# Side-chain recognition in a minibinder for a BP74 N-terminal domain-containing protein

The target was a bacterial BP74 N-terminal domain-containing protein.

Target sequence: MHRPNAPAFFAMTDTDGQPRFIIRIDRVETIEHARNILAGTEKQRIHVRGTIVKRPADYNPGWRYHLHPDSIEFFELSMEVCDAAIQYVEDHLEEVGGSTLPGCYWCPWSSRLVAEVTDEIET

Starting minibinder: MDKELKEELEFLKKNGAKILKVQKFKNVVLITFEYEGKYYVERLNVENYDGKLEVQIYEKVFDSKKKAEKYAKRLAKRLEEYAKR

This is the structural model for those sequences.
């Protein structure tokens, strides 16, 4: 059946191509922006930021957390205290929102989008 | 999530879908159905973010029942892993 408001799913990784972390994006404008990053036509606002939810998501296997889909934004370069590696967040998840990443706000500057995986999540 | 599932099943049946299988995995429900000669595998996902319910529906269409059932079996295995967490 036709469902025109389908979300899109993207993989991001740290700078060495590891590990793979899946985000869901629901807003059309943000999906288009993510696709422009992958196509190479968007080169400035390429870094992911958002709010950590400290429970798993079905589309993000292997992790005890995910990014709140409505919180996802892309940013250019900023000096923010919210930078942490994907594995570091996993290893310190109990402290996230307190002494680590206050407010659960996360801006992994060293990570990058590497693929759209919408069809892989569905397969 | 029982409410959202009942509403979705009623919607599918009202529109002429034939429900083939329903499988629950925490907040995710996998629904296999036939509609207008094609076979669908649907994920009904209900999330609660600070009291706000978000309902998301993902579906994939197949030309054969066998392909749909194979896909649903593989997805169910992954959802079992998810549900254990």
């Amino acid at each position: 059946m036709h469902r025109p408001n389908a979300p899109a799913f993207f993989a991001m990784t740290d700078t060495d191509g590891q590990p793979r972390f899946i985000i869901r994006i629901d807003r059309v404008e943000t999906i288009e922006h993510a696709r422009n990053i992958l196509a190479g036509t968007e080169k400035q606002r390429i870094h992911v930021r958002g709010t950590i939810v400290k429970r798993p998501a079905d589309y993000n296997p292997g992790w005890r957390y995910h990014l709140h889909p409505d919180s996802i934004e892309f940013f250019e370069l900023s000096m923010e205290v919210c930078d942490a590696a994907i594995q570091y967040v996993e290893d310190h998840l109990e402290e996230v929102g307190g002494s680590t990443l206050p407010g659960c706000y996360w801006c992994p500057w060293s990570s990058r989008l590497v693929a759209e995986v919408t069809d892989e999540i569905e397969t | 999530m029982d409410k959202e599932l009942k509403e979705e099943l009623e919607f599918l049946k009202k529109n002429g879908a034939k429900i083939l299988k329903v499988q629950k995995f925490k907040n995710v429900v996998l629904i296999t159905f036939e509609y207008e000669g094609k076979y669908y595998v649907e994920r009904l996902n209900v999330e609660n973010y600070d009291g706000k319910l978000e309902v998301q529906i993902y579906e994939k269409v197949f030309d054969s029942k066998k392909k749909a059932e194979k896909y649903a079996k593989r997805l169910a295995k992954r959802l079992e892993e998810y549900a254990k967490r």

Every structure and every change in binding described here came from prediction, and none from measurement.

## The binder's strands and flanking helices

The first candidate carried Q56->R in strand 4 of the binder, where the glutamine had rested against the target's R24. It was inferior by the score to the starting design, which remained the baseline. No reliable complex emerged, possibly because the replacement set one positive charge beside another.

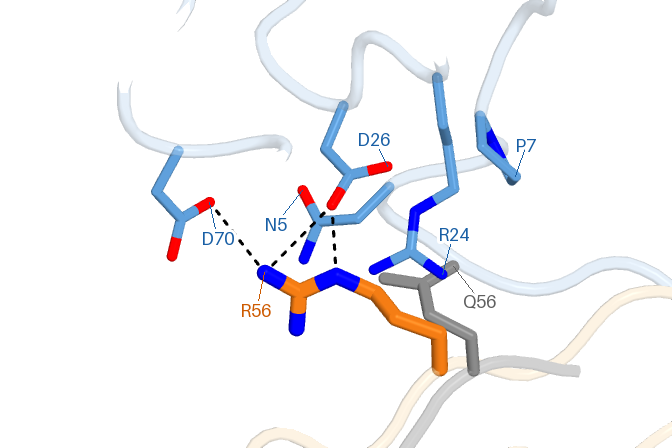
Q56->R near the target's P7, R24 and D26, with the old side chain gray, the new one orange and target residues blue. Dashes in these pictures mark polar contacts in a single prediction; the description keeps to bonds found in a majority of the models.

The next candidate was F33->L/E54->Y/R78->L/Y82->R. Binder F33 had touched the target's M1, and Y82 its P56, A57 and D58. E54 had formed a salt bridge with target R24 near the acidic D26 and D70, while R78 had no steady partner. The set proved inferior by the score and could not be placed with confidence. Lost aromatic packing or the lost ion pair could have been responsible.

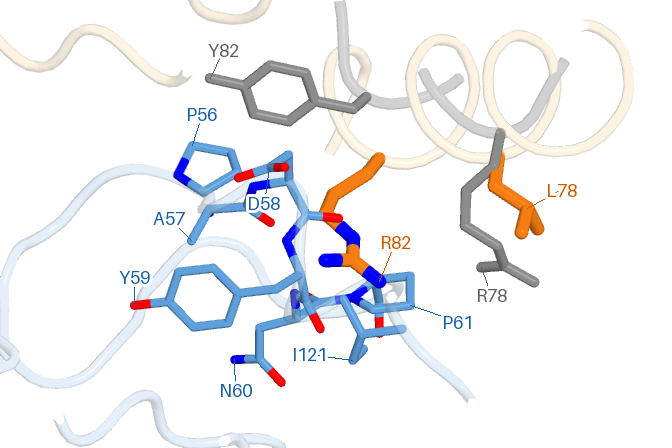
Y82->R and R78->L overlaid on the baseline pose, near the target's P56, A57, D58 and P61.

N15->W/Y35->W/E47->P/E54->T enlarged two neighbours of the target's M1 and removed the glutamates paired with its R55 and R24. By the score this candidate was inferior, and its binding mode was uncertain. Crowding, missing salt bridges and a proline in a strand were all plausible causes that could not be separated.

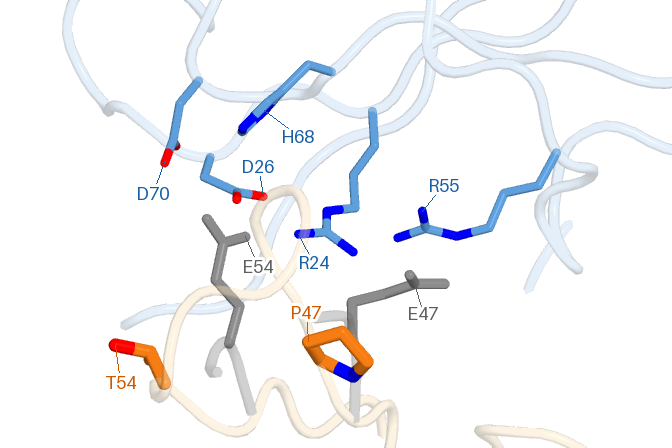
E54->T and E47->P on the baseline pose, with the target's R24, D26, R55 and D70.

In N45->W/E47->A/R74->Y/R78->E, the original N45 had hydrogen-bonded to target D58, E47 had paired with target R55, and R74 had bonded to the backbone of target T123. R78 had made no lasting contact. The result was inferior by the score, with no dependable model of the complex. The loss of polar partners may have mattered, but no single replacement could be blamed.

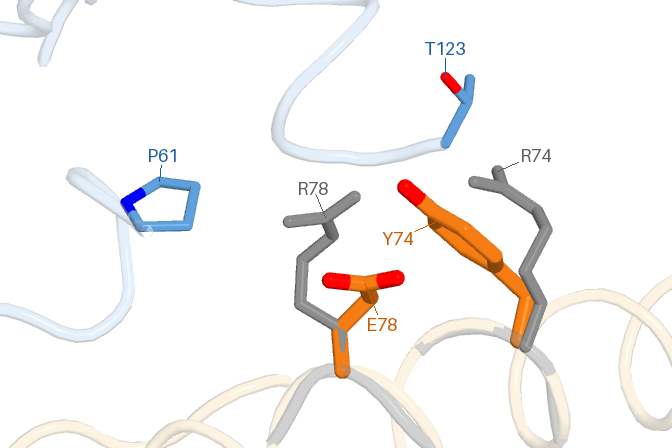
R74->Y and R78->E superimposed on the baseline pose beside the target's P61 and T123.

## Contacts with the target's N-terminus and D58

F33->R changed a strand 2 phenylalanine that had lain against the target's M1. The candidate was inferior by the score, and its contacts could not be established. Methionine favors nonpolar and aromatic neighbours, so a charged group was probably a poor substitute for the ring.

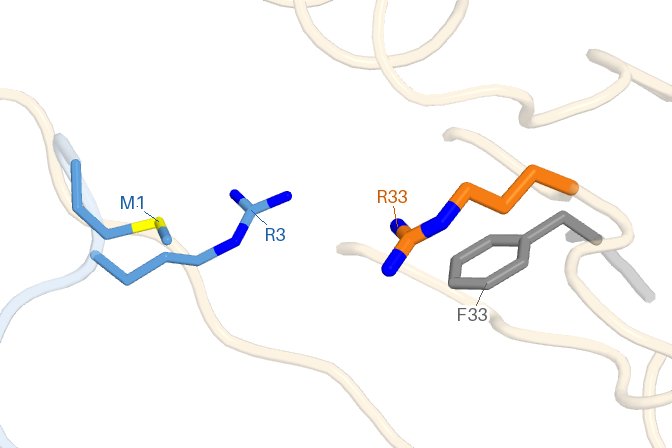
F33->R beside the target's M1 and R3.

On the same strand, V28->A shortened a side chain that had touched the target's D58. The score marked it as inferior, and no clear binding geometry was found. Alanine offers less packing surface than valine and is less suited to a strand, either of which might have counted.

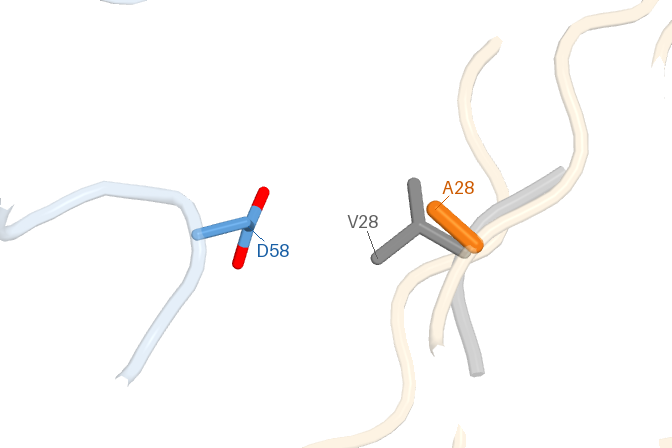
V28->A on the baseline pose, next to the target's D58.

E42->Y put an aromatic ring in strand 3, where the glutamate had formed a salt bridge with the target's R3. This candidate came out inferior by the score and lacked a trustworthy pose. Tyrosine can stack against arginine, but here it apparently could not stand in for a negative charge.

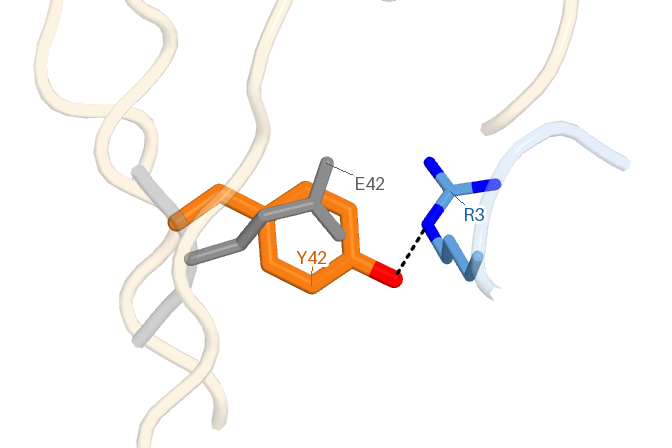
E42->Y next to the target's R3.

F11 in the binder's first helix had packed against the target's M1 and R3, and F11->S made it small and polar. The replacement was inferior by the score. The complex was left unresolved, plausibly because serine could cover little of the surface that the ring had covered.

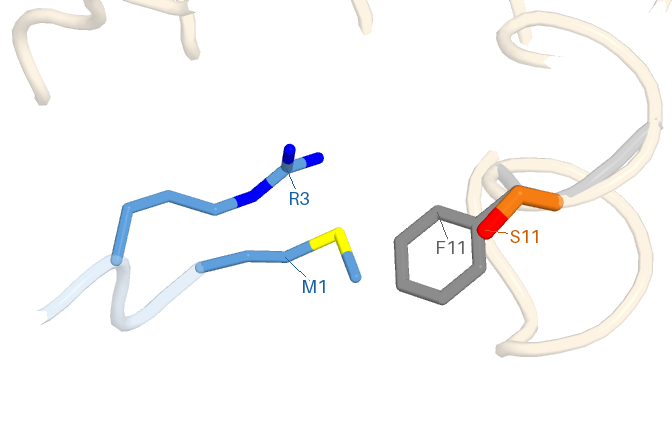
F11->S overlaid on the baseline pose, with the target's M1 and R3.

F11->L offered the same target residues, M1 and R3, an aliphatic side chain in place of the ring. By the score it was inferior, and no convincing placement emerged. Together with the serine result, this suggested that the position needed the size or flat face of phenylalanine as well as hydrophobicity.

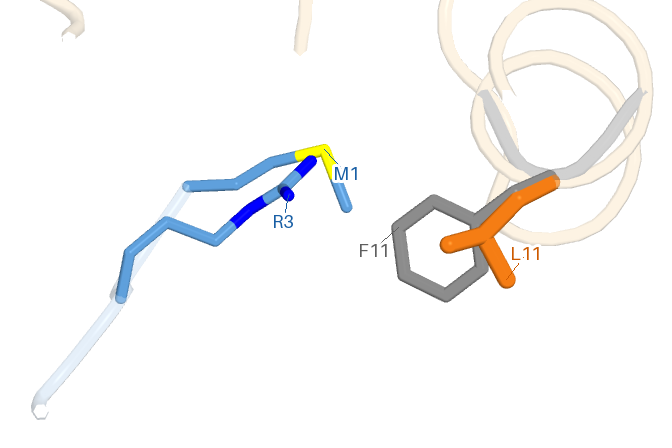
F11->L overlaid on the baseline pose, with the target's M1 and R3.

## Helix 2 and the adjoining strands

R78->V altered a residue in the binder's second helix that had no consistent contact with the target. The candidate was inferior by the score and gave no reliable complex, leaving the starting design as the baseline. The contacts did not explain this, although valine's low helix propensity may have played a part.

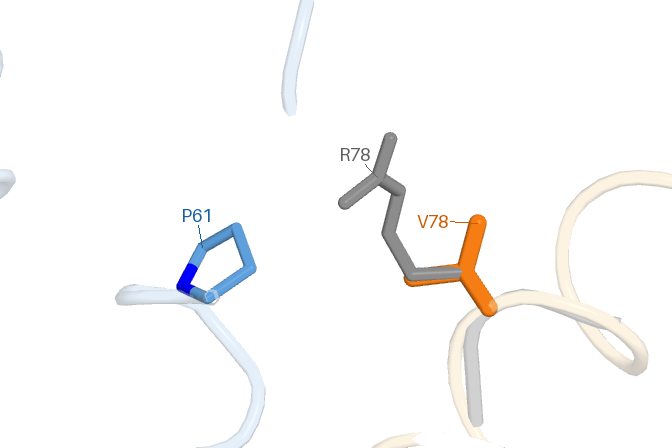
R78->V on the baseline pose, near the target's P61.

N45->R/Q56->V/I57->Q/R74->K spanned strands 3 and 4 and helix 2. N45 had hydrogen-bonded to target D58, Q56 had touched target R24, I57 had lain against target R3, and R74 had bonded to the backbone of target T123. The combination was superior by the score, and all four replacements entered the baseline.

R45 now packed against target D58 and formed a salt bridge with it, V56 reached target P7 as well as R24, and Q57 stayed against target R3. K74 had no steady partner, while binder Y58 and K60 lost their contacts with target P7 and E122, respectively. The new ion pair and nonpolar packing were likely contributors, though neither was introduced alone.

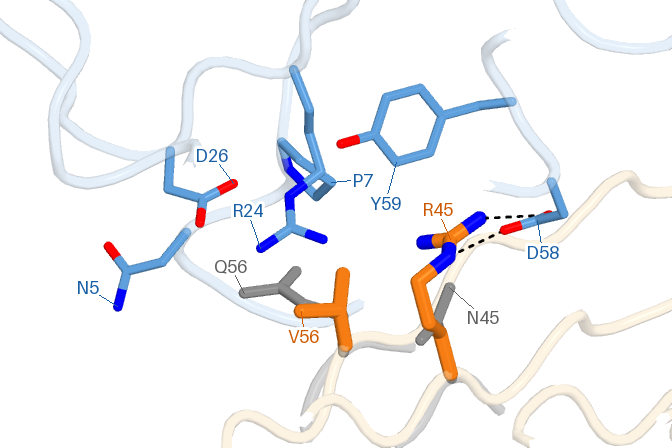
Q56->V and N45->R among the target's P7, R24, D58 and Y59.

In this baseline, binder R78 hydrogen-bonded to the backbone of target E122 and touched T123. The next replacement was R78->H. It proved superior by the score and was carried forward. Histidine kept the T123 contact and gave up the hydrogen bond, so the contacts offered no clear explanation. A compact polar ring may have fitted here better than a long arginine or the branched valine tried earlier.

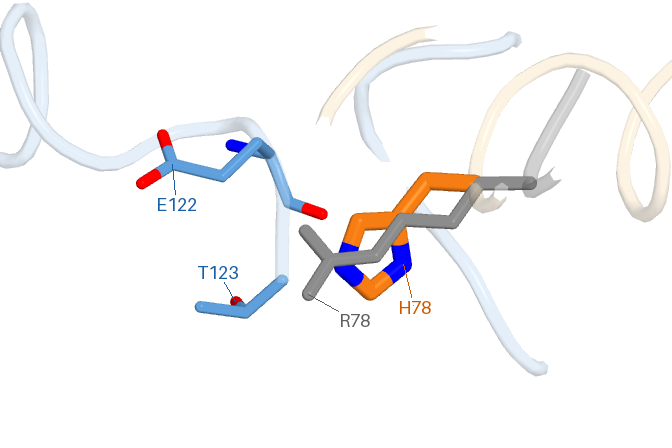
R78->H beside the target's E122 and T123.

## The surface around the target's R24 and H68

Y49->R replaced a strand 3 tyrosine that had packed against the target's V53, R55, H68 and P69 and hydrogen-bonded to its H66. This candidate was far inferior by the score and could not be positioned reliably. Arginine probably failed to reproduce the ring's broad packing, and it would have brought positive charge toward target R55.

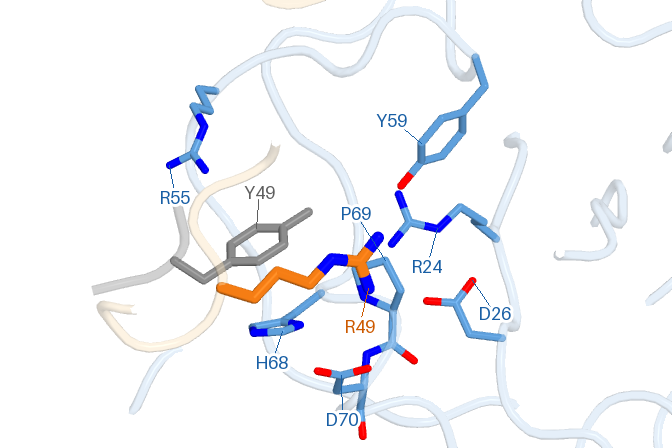
Y49->R superimposed on the baseline pose, near the target's R55, H68 and P69.

E54->D shortened by one methylene the binder glutamate that paired with target R24 and lay close to the target's D26 and D70. By the score it was far superior, and it became the baseline. D54 preserved the salt bridge and remained near D26 but was no longer close to D70. Elsewhere, binder R45 and L79 stopped packing against target D58, though R45 kept its salt bridge. The shorter acid seemed to retain the attraction while escaping some of the repulsion.

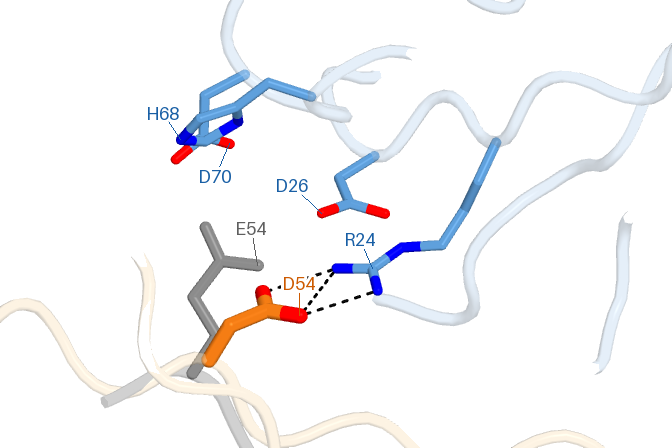
E54->D with the target's R24, D26, H68 and D70.

N15->L/Y40->F/D54->V/K74->N followed. N15 and Y40 had both touched target M1, with Y40 also bonding to its backbone. D54 had paired with target R24, and K74 had only grazed target E122 and T123. The candidate was far inferior by the score, and its binding mode was undetermined. Removing the D54 charge or the Y40 hydroxyl was a reasonable suspect, but neither change was isolated.

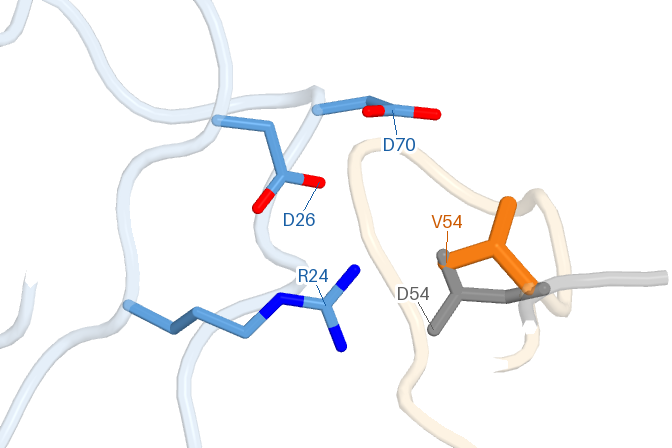
D54->V on the baseline pose, near the target's R24, D26 and D70.

## The sheet facing the target's D58, R55 and P7

V28->T exchanged a methyl group for a hydroxyl in the binder valine that lay against target D58. The score showed it to be far inferior, and no credible complex was obtained. Since threonine nearly matches valine in shape and alanine had also fared poorly, the position appeared to need both bulk and nonpolar character. The D58 contact did not explain the size of the loss.

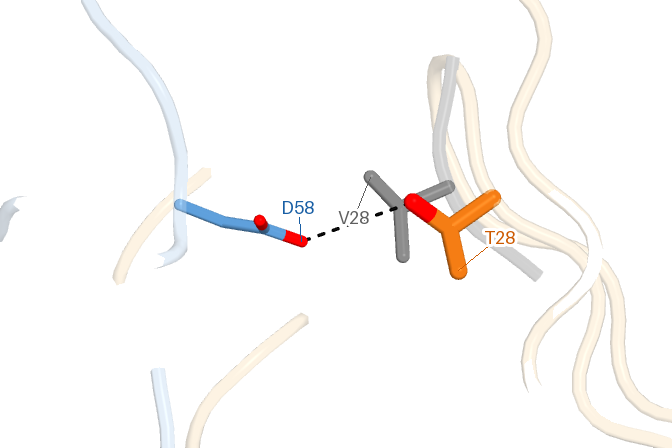
V28->T next to the target's D58.

N48->L changed a strand 3 asparagine whose backbone had hydrogen-bonded to target R55. It was inferior by the score and was not kept. Leucine made the same backbone bond, so the contacts left the result unexplained. A polar side chain may have better suited the local conformation or solvent exposure.

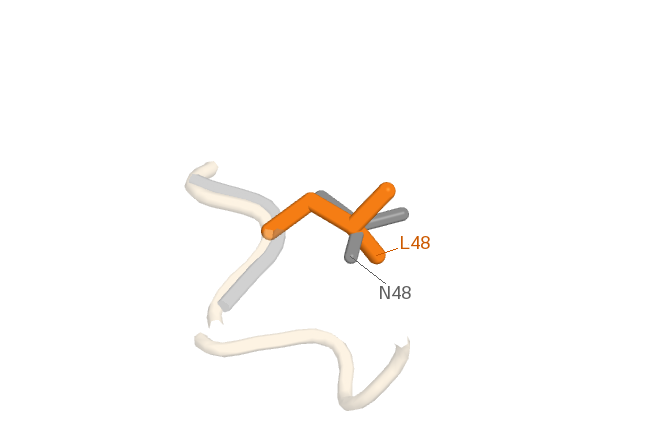
N48->L, with no target residue near enough to be drawn.

R45->E reversed the charge of a binder residue that had paired with target D58, touched target Y59 and sat near the like charge of target R24. The candidate was far inferior by the score, with no dependable pose. Repulsion from D58 probably outweighed any attraction to R24, supporting a role for the salt bridge made by R45.

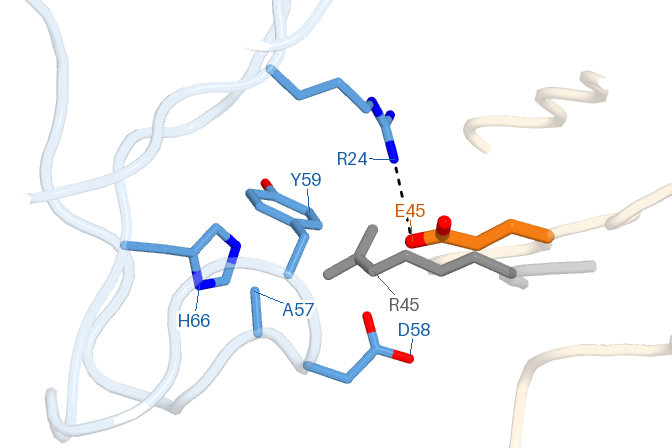
R45->E among the target's R24, D58 and Y59.

V56->L added one carbon to the strand 4 side chain resting on the target's P7 and R24. By the score the replacement was far inferior, and the baseline stood. Leucine touched the same residues, and binder R85 gained a contact with target G62, but hydrogen bonds were lost from binder Q57 to target R3 and from binder Y58 to target D58. The longer side chain may have displaced the strand enough to disturb its neighbours.

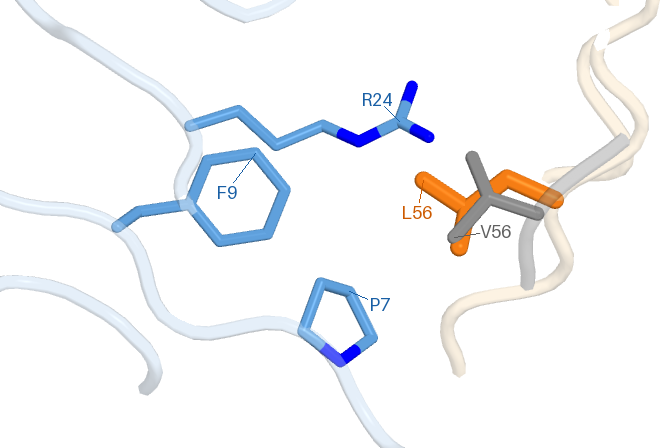
V56->L beside the target's P7, F9 and R24.

## The interface as a whole

The best design carried N45->R/E54->D/Q56->V/I57->Q/R74->K/R78->H. It was far superior to the start by the score, and its interface was predicted with confidence.

Final sequence: MDKELKEELEFLKKNGAKILKVQKFKNVVLITFEYEGKYYVERLRVENYDGKLDVVQYEKVFDSKKKAEKYAKKLAKHLEEYAKR

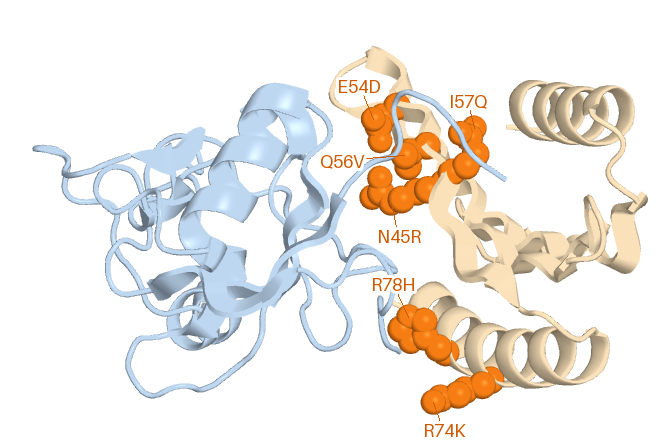
The final complex, with the target pale blue, the binder pale orange and side chains that differ from the start shown as orange spheres.

The predictions favored a binder that surrounded the target's M1 with aromatic and nonpolar side chains, including F11, L12, F33, Y35 and Y40, and met the target's R3 with the acids E8 and E42. Single replacements supported the rings at positions 11 and 33 and the charge at 42. Tyrosine was favored at binder position 49, where it packed against the target's V53, H68 and P69 and bonded to its H66.

Around the target's R24 and D58, predicted binding depended on size as well as charge. The preferred binder residues were a short acid at 54, arginine at 45, and compact valines at 28 and 56. Asparagine was preferred to leucine at 48. Histidine was favored at 78, where in the final model it bonded to the backbone of target D58 and touched the target's P61 and T123.

The predictions disfavored an acid at binder position 45, arginine at 33, 49 or 56, and smaller substitutes for the ring at 11. They also warned against assuming that a similar side chain was harmless: threonine at 28 and leucine at 56 each brought a large loss in predicted binding.